# Refining a nanobody against an ArsR-type domain

The target is an HTH arsR-type domain-containing protein from Bacillota.

Target sequence: MDVAHAQVDVQELADLFKVLGDPTRIRIVQQLLNKEMCVTDIAESMGMGQSAISHQLRVLRQARLVTFRKEGKTVMYSLNDEHVVMLLSQGIEHVSHQ

Starting nanobody binder, numbered sequentially along the chain: QVQLQESGGGLVQAGGSLRLSCAASGTTSIIYIMGWYRQAPGKEREFVATIQILGETDYADSVKGRFTISRDNAKNTVYLQMNSLKPEDTAVYYCAVSLRGVGRGIDDMDYWGQGTQVTVSS

Modelled complex:
């Protein structure tokens, strides 16, 4: 795709970045950069309640930043696709490089 | 169900090079880890190399400096560049992937390819 000439819904793109403009949601997405995780493990990793993490995951899912699959009775969350991985990776590199 | 298609195996003289490829299909989920394992006749399957989605690599000591793993995330394809090949590298090489993203052991991989034969003659 030629992104410079792509037809894009600017409001949808802006809304995506608004969802990412939250430190708690960034930390959740960062947890998922290298592996899938269930709500319990995300909550433990972040020192937060499961209900708070579930709420954030719902917001992220609606923005197509995360997805999930069932593994038995457990729901396992991951980043939605490679584009989300690249977006986060580039943002982290930018902030960390200066 | 993820399907893995390996290619690039064959016969090569010692000191030579081969490049293995493995394309994954049948999933829209992220493949967090892609890797290569090998099994010589009469031996257990052993770890060769893994690469995480962001490019972090891990290698068995026996191949460090000679083998390079890489991946093309847009194509869900993993590569193994094998240089300075030795007769002891002779084995069936298996592609494997993890949707879980944890570990490099055989039990940590979710799907396996059929294997491709690499034979290094002296």
């Amino acid at each position: 795709m030629d992104v410079a000439h792509a037809q894009v819904d600017v409001q949808e793109l802006a809304d995506l970045f608004k969802v990412l403009g939250d430190p708690t949601r960034i930390r959740i997405v960062q947890q998922l950069l290298n592996k899938e995780m269930c709500v319990t493990d995300i909550a433990e990793s972040m020192g937060m309640g499961q209900s708070a993490i579930s709420h954030q995951l719902r917001v992220l899912r609606q923005a197509r930043l995360v997805t999930f699959r069932k593994e038995g009775k457990t729901v396992m969350y991951s980043l939605n696709d490679e584009h989300v991985v690249m977006l986060l990776s580039q943002g982290i590199e930018h902030v960390s490089h200066q | 169900q993820v399907q893995l298609q390996e290619s690039g195996g064959g016969l090569v003289q010692a000191g030579g090079s081969l490049r293995l490829s493995c394309a994954a299909s049948g999933t829209t989920s992220i493949i967090y880890i892609m890797g290569w394992y090998r099994q010589a006749p009469g031996k257990e399957r052993e770890f060769v190399a893994t690469i995480q989605i962001l490019g972090e690599t891990d290698y068995a000591d026996s191949v460090k400096g000679r083998f390079t793993i890489s991946r093309d995330n847009a194509k869900n394809t993993v590569y193994l560049q094998m240089n300075s090949l030795k007769p002891e590298d002779t084995a069936v090489y298996y592609c494997a992937v993890s949707l879980r993203g944890v570990g490099r052991g055989i039990d940590d991989m979710d799907y396996w390819g059929q294997g491709t034969q690499v034979t290094v003659s002296s």

All structures and binding effects here are computed rather than measured.

## Round 1

For binding to the target, Tyr32Pro/Gly101Gln is predicted to be very harmful compared with the starting design, our first reference. In that design, the binder's Tyr32 in CDR1 hydrogen-bonds to the backbone of target Leu32 and Leu79 and packs against Leu33 through Glu36 and Ser78. Binder Gly101 in CDR3 only grazes target Asn34 and Lys35. Proline cannot supply tyrosine's reach or hydroxyl, which may explain why the variant has no reliable pose.

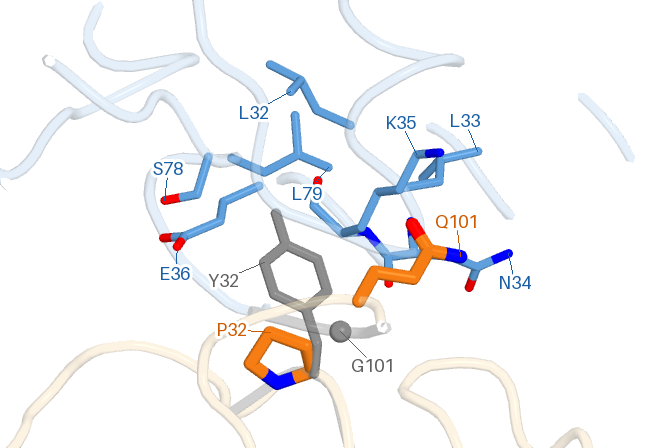
Tyr32Pro/Gly101Gln overlaid on the reference pose near target Leu32 through Glu36 and Leu79, with old side chains gray, new ones orange and target residues blue. Throughout, dashed lines are the polar contacts of just the one model drawn; only those that persist from model to model count as bonds in the text.

## Round 2

Predicted affinity following Ile30Phe/Tyr32Trp turns out far lower. In the reference, binder Ile30 rests against target Leu79 and Asp81. Both replacements are bulkier, and tryptophan lacks tyrosine's hydroxyl. Crowding or lost hydrogen bonds could account for the uncertain placement.

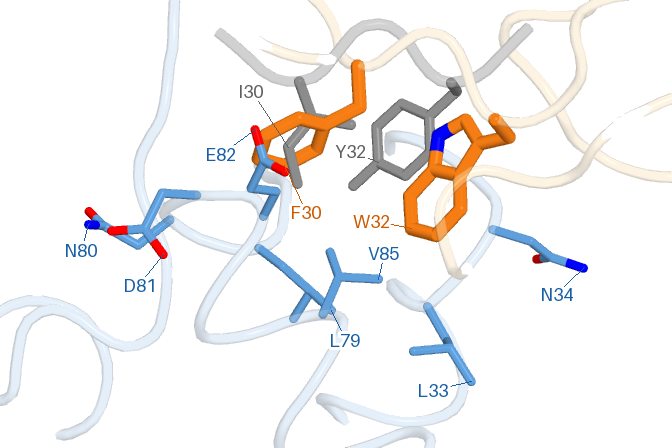
Ile30Phe/Tyr32Trp beside target Leu33, Leu79 and Asp81.

## Round 3

The Tyr32Phe/Gln52Arg variant's modelled grip on the target is much looser than before, and its position is unresolved. Phenylalanine keeps the ring but removes the hydroxyl, suggesting that those hydrogen bonds matter. However, binder Gln52 in CDR2, which brushes target Asn34, also changes, so the cause is not isolated.

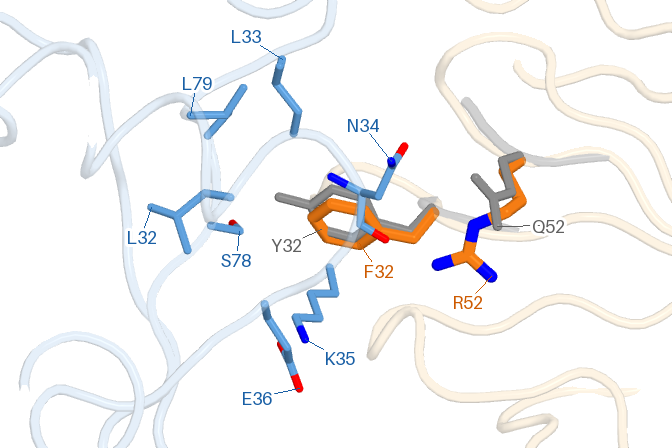
Tyr32Phe/Gln52Arg on the reference pose, near target Leu32, Asn34 and Leu79.

## Round 4

Leu54Ile/Val102Gly is expected to make the binder more potent than the reference at binding the target. Binder Leu54 packs on target Leu33 and Val85, whereas isoleucine keeps only Leu33. Binder Val102 packs on target Lys35, whereas glycine just skims Asn34 and Lys35. These reduced contacts do not explain the gain, though glycine may let CDR3 bend more comfortably. This variant becomes the reference.

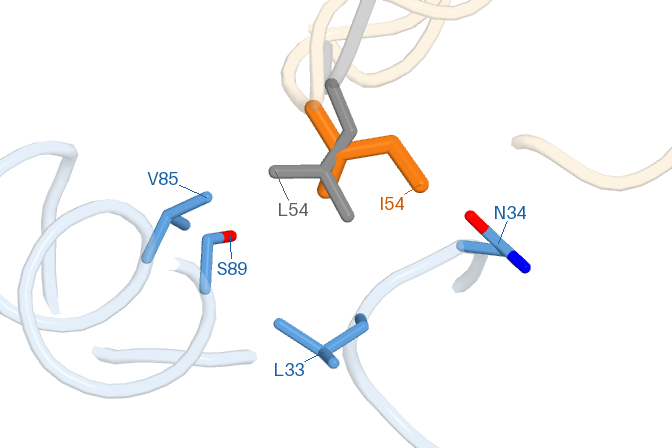
Leu54Ile beside target Leu33 and Val85.

## Round 5

Engineered into the reference, Tyr32Ile/Ile53Asn greatly loosens predicted binding, leaving no dependable pose. Binder position 32 loses its ring and hydroxyl, while binder Ile53, which packs on target Val85, gives way to a polar amide. Asparagine is probably a poor partner for that hydrophobic side chain.

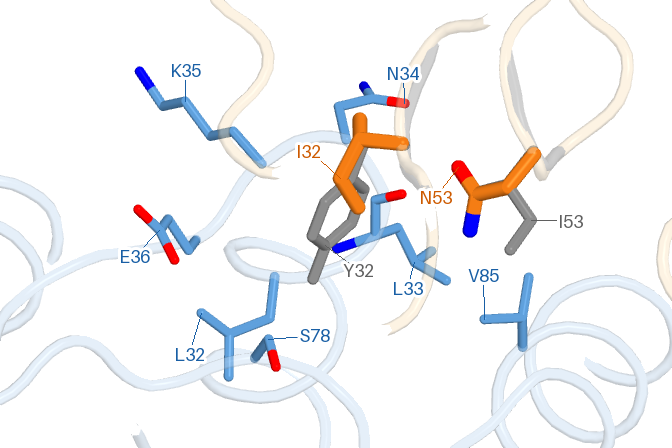
Tyr32Ile/Ile53Asn on the reference pose, near target Leu32, Leu33 and Val85.

## Round 6

For binding to the target, Ser29Tyr/Gln52Arg is predicted to be beneficial. Binder Ser29 has no lasting contact, but tyrosine reaches a target strand, packing on Thr67 and Arg69 and hydrogen-bonding to the Phe68 backbone. Binder Arg52 turns a glancing contact into a hydrogen bond with the target's Asn34 backbone. Together they apparently outweigh a lost hydrogen bond from the binder's Ala74 backbone to target Glu82.

Both changes enter the reference. Since Arg52 is tolerated here, Tyr32Phe looks the likelier cause of the decline in round 3.

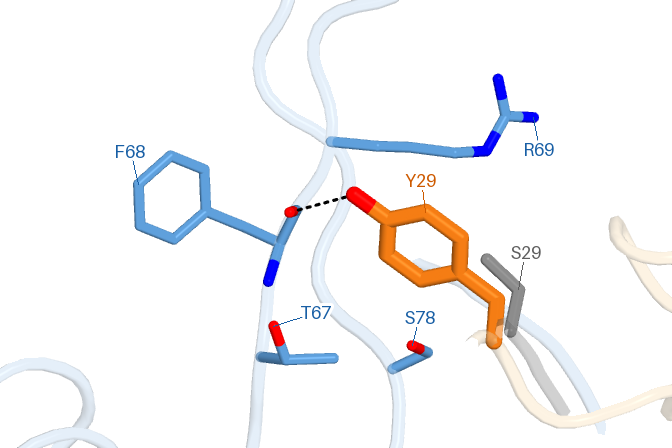
Ser29Tyr beside target Thr67, Phe68 and Arg69.

## Round 7

Computed affinity following Ile53Pro/Gly101Arg turns out far lower, with no trustworthy pose. Proline replaces the binder side chain packed on target Val85 and constrains CDR2. Arginine adds bulk and positive charge near target Lys35, where glycine has neither. Either could be responsible.

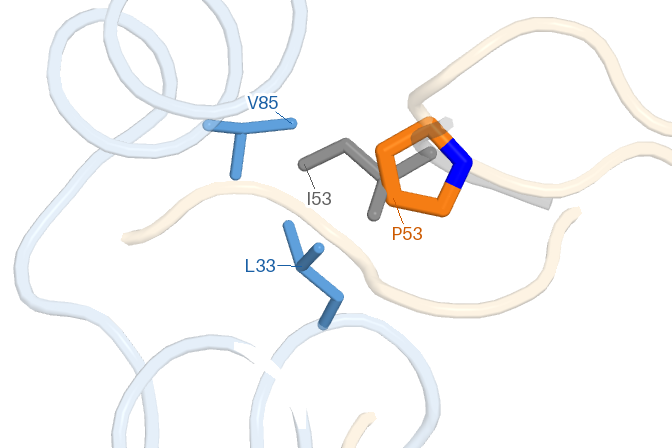
Ile53Pro on the reference pose, near target Leu33 and Val85.

## Round 8

The Thr28Ser/Gly103Asp/Arg104Ser variant's predicted grip on the target is tighter than before. Binder position 28 only grazes target Asn80 with either side chain, and positions 103 and 104 make no steady contact before or after. The visible difference lies elsewhere: binder Gly102 gains a backbone-to-backbone hydrogen bond with target Asn34, while binder Arg52 loses its bond to that residue. The changes may act indirectly, by reshaping CDR3 or making it less positive near target Lys35. All three carry forward into the reference.

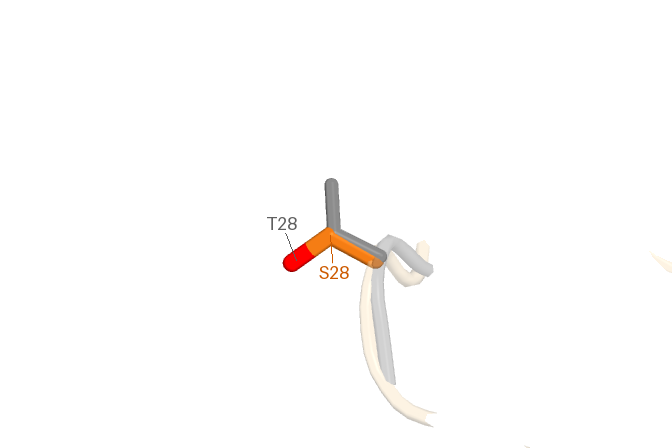
Thr28Ser, with no target residue close enough to be drawn.

## Round 9

Tyr29Asn/Gly102Met is expected to leave the binder far less potent than the reference at binding the target. Binder Asn29 only brushes the target's Thr67 to Arg69 strand and Ser78, losing tyrosine's packing and hydrogen bond. Binder Met102 grazes target Lys35 and lacks glycine's backbone bond to Asn34. Binder Arg52 regains its bond to target Asn34, but this apparently cannot compensate.

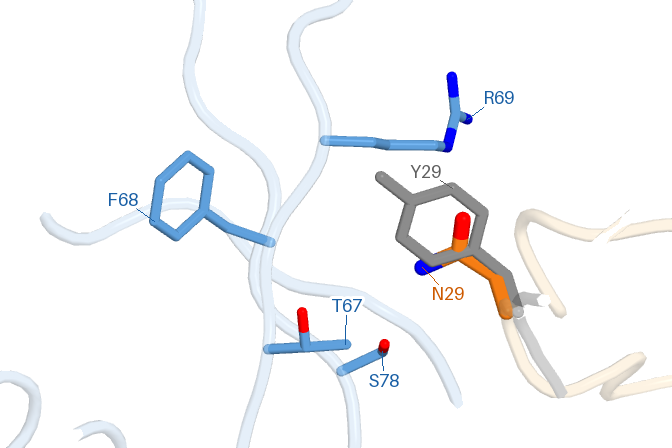
Tyr29Asn beside target Thr67, Phe68, Arg69 and Ser78.

## Round 10

Introduced into the reference, Arg100Phe/Gly102Ser sharply loosens modelled binding, and the pose becomes uncertain. Binder Arg100 packs on target Glu36 and pairs with it backbone to backbone. Phenylalanine could keep that bond in principle, but lacks a positive charge to complement glutamate. Serine may also disfavor the backbone shape that lets binder Gly102 bond to target Asn34.

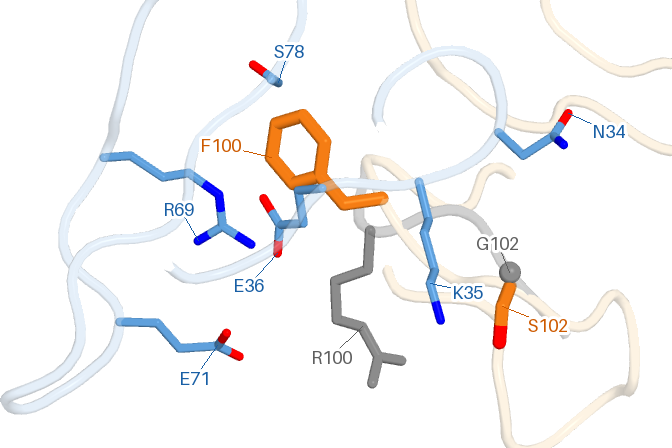
Arg100Phe/Gly102Ser on the reference pose, near target Asn34, Lys35 and Glu36.

## Round 11

For binding to the target, Ile30Thr/Tyr32Asn/Gly101His is predicted to be strongly detrimental. Threonine shrinks the binder side chain resting on target Asp81, and histidine adds bulk near target Asn34 and Lys35. Asparagine can hydrogen-bond but is probably too short to stand in for binder Tyr32. Without a credible pose, these effects cannot be separated.

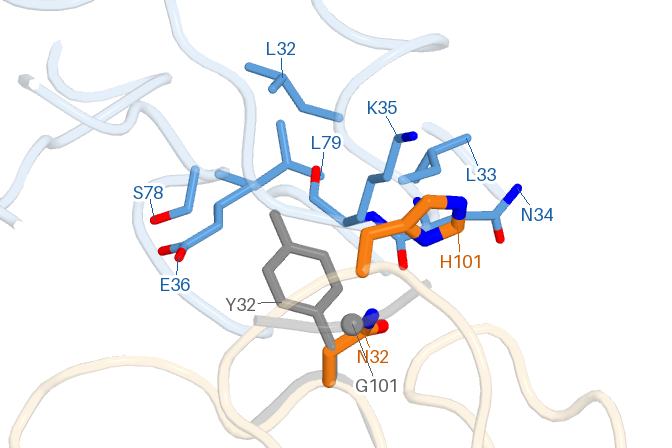
Tyr32Asn/Gly101His on the reference pose, near target Leu32 through Glu36 and Leu79.

## Round 12

Expected affinity following Tyr32Gly/Arg100Tyr turns out much lower, and the binder has no convincing placement. Glycine removes the binder's most widely connected side chain, while tyrosine removes the positive charge beside target Glu36. The new ring evidently does not make up for the lost one.

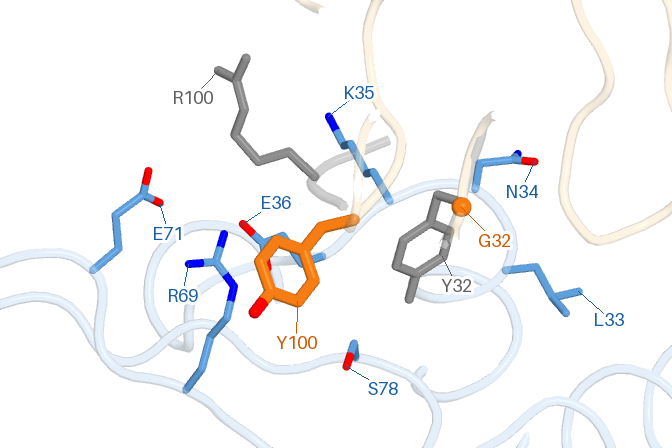
Tyr32Gly/Arg100Tyr on the reference pose, near target Leu33 through Glu36.

## Round 13

The Tyr32Met/Gly102Ser variant's computed grip on the target is far looser than before, with no settled pose. Methionine is long and hydrophobic but cannot donate tyrosine's hydrogen bond to the target backbone. Serine again replaces the binder glycine bonded to target Asn34, so two anchoring points may suffer together.

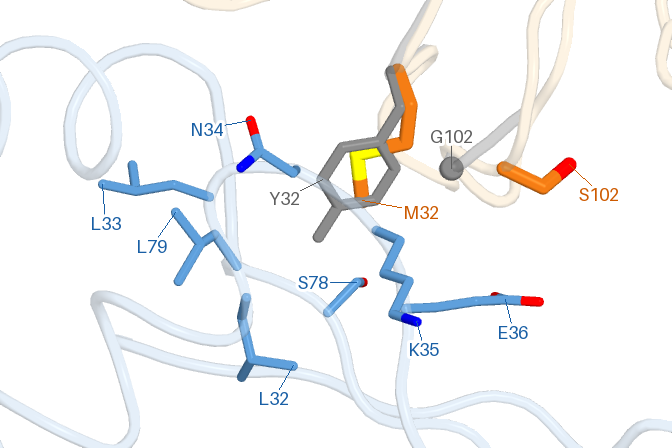
Tyr32Met/Gly102Ser on the reference pose, near target Leu32, Asn34 and Leu79.

## Round 14

Relative to the reference, Tyr29Ser/Ile53Leu/Ile54Leu is predicted to render the binder much less potent at binding the target. The two leucines preserve the packing on target Val85 and Leu33, respectively. Binder Ser29, however, loses hold of target Thr67 to Arg69, and binder Tyr32 loses its hydrogen bond to target Leu79. This points toward CDR1, although the leucines could contribute by shifting the fit.

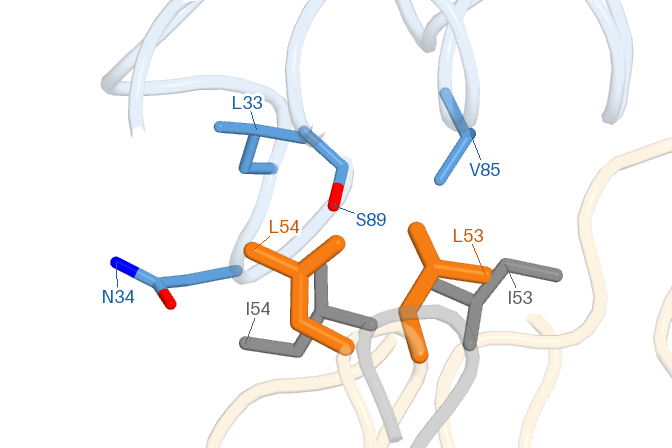
Ile53Leu/Ile54Leu beside target Leu33 and Val85.

## Round 15

Built into the reference, Tyr32Asn/Gly102Arg drastically loosens predicted binding and yields no reliable pose. A short amide again replaces the binder ring that lies against target Leu32 through Glu36. Arginine may disturb the binder's backbone bond to target Asn34 or repel nearby Lys35.

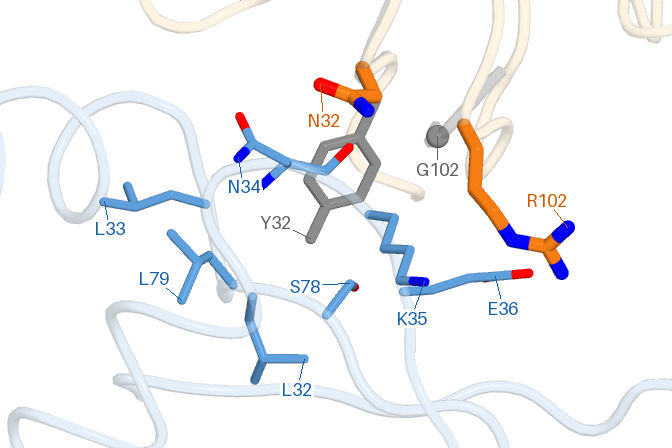
Tyr32Asn/Gly102Arg on the reference pose, near target Leu32, Asn34 and Lys35.

## Round 16

For binding to the target, Tyr29Val/Arg100Gln/Gly101Lys is computed to be very harmful, leaving the placement in doubt. Valine cannot make tyrosine's hydrogen bond to target Phe68, glutamine removes the charge beside target Glu36, and lysine adds charge near target Lys35. Each is a plausible liability.

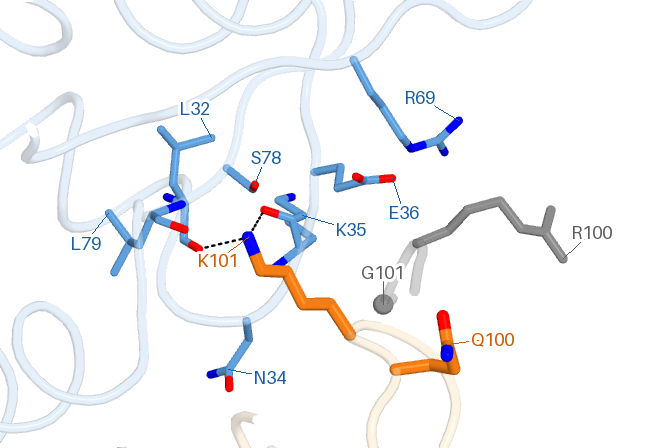
Arg100Gln/Gly101Lys beside target Asn34, Lys35 and Glu36.

## Round 17

Predicted affinity following Gly102Ile/Asp107Ser turns out lower. Binder Ile102 loses the backbone bond to target Asn34 and makes no lasting contact, while position 107 has none with either side chain. Binder Arg52 recovers its bond to target Asn34, but framework Asn73 stops packing on target Glu82. As in round 9, a side chain at binder position 102 seems to suit the loop less well than glycine.

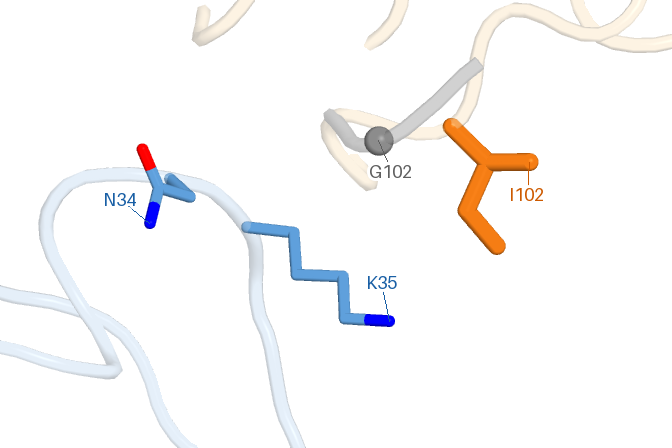
Gly102Ile beside target Asn34 and Lys35.

## Round 18

The Tyr32Leu/Arg100Tyr variant's modelled grip on the target is much looser than before, without a dependable pose. Leucine offers hydrophobic bulk but no hydroxyl for the backbone of target Leu32 and Leu79. Tyrosine again displaces the binder arginine beside target Glu36, and either loss could matter.

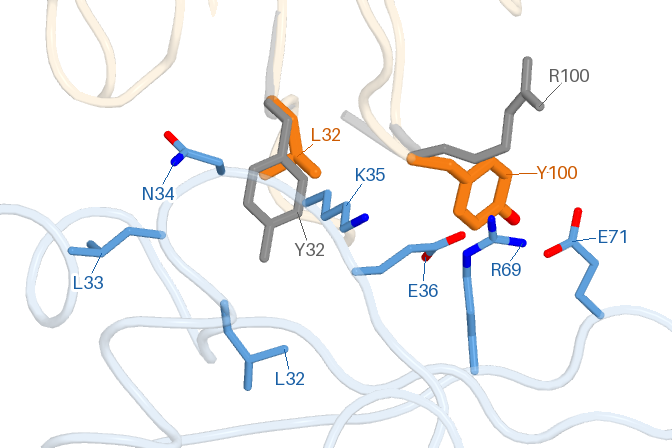
Tyr32Leu/Arg100Tyr on the reference pose, near target Leu32 through Glu36.

## What the predictions favor

The best design is the reference from round 8, carrying Thr28Ser/Ser29Tyr/Gln52Arg/Leu54Ile/Val102Gly/Gly103Asp/Arg104Ser. It is predicted to bind far better than the starting nanobody, and its interface is modelled with confidence.

Final sequence: QVQLQESGGGLVQAGGSLRLSCAASGTSYIIYIMGWYRQAPGKEREFVATIRIIGETDYADSVKGRFTISRDNAKNTVYLQMNSLKPEDTAVYYCAVSLRGGDSGIDDMDYWGQGTQVTVSS

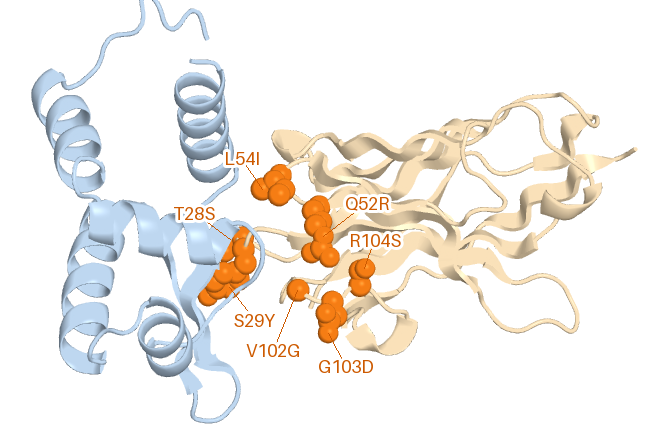
The whole final complex, with the target pale blue, the binder pale orange and side chains that differ from the start as orange spheres.

The predictions favor two CDR1 tyrosines that combine packing with hydrogen bonds to the target's backbone. Binder Tyr32 engages target Leu32 through Glu36, Ser78 and Leu79, while binder Tyr29 covers target Thr67 to Arg69. Aliphatic side chains suit the neighboring sites: binder Ile30 on target Asp81, Ile53 on target Val85 and Ile54 on target Leu33. Framework Asn73 adds packing on target Glu82.

In CDR3, they favor backbone pairing, with binder Arg100 against target Glu36 and a flexible Gly102 against target Asn34. Binder position 101 appears best left as glycine.

Because changes always come in groups, individual preferences remain inferences. On that evidence, avoid replacing either tyrosine or Arg100, putting proline or a polar residue at binder position 53, or adding side chains at binder positions 101 and 102.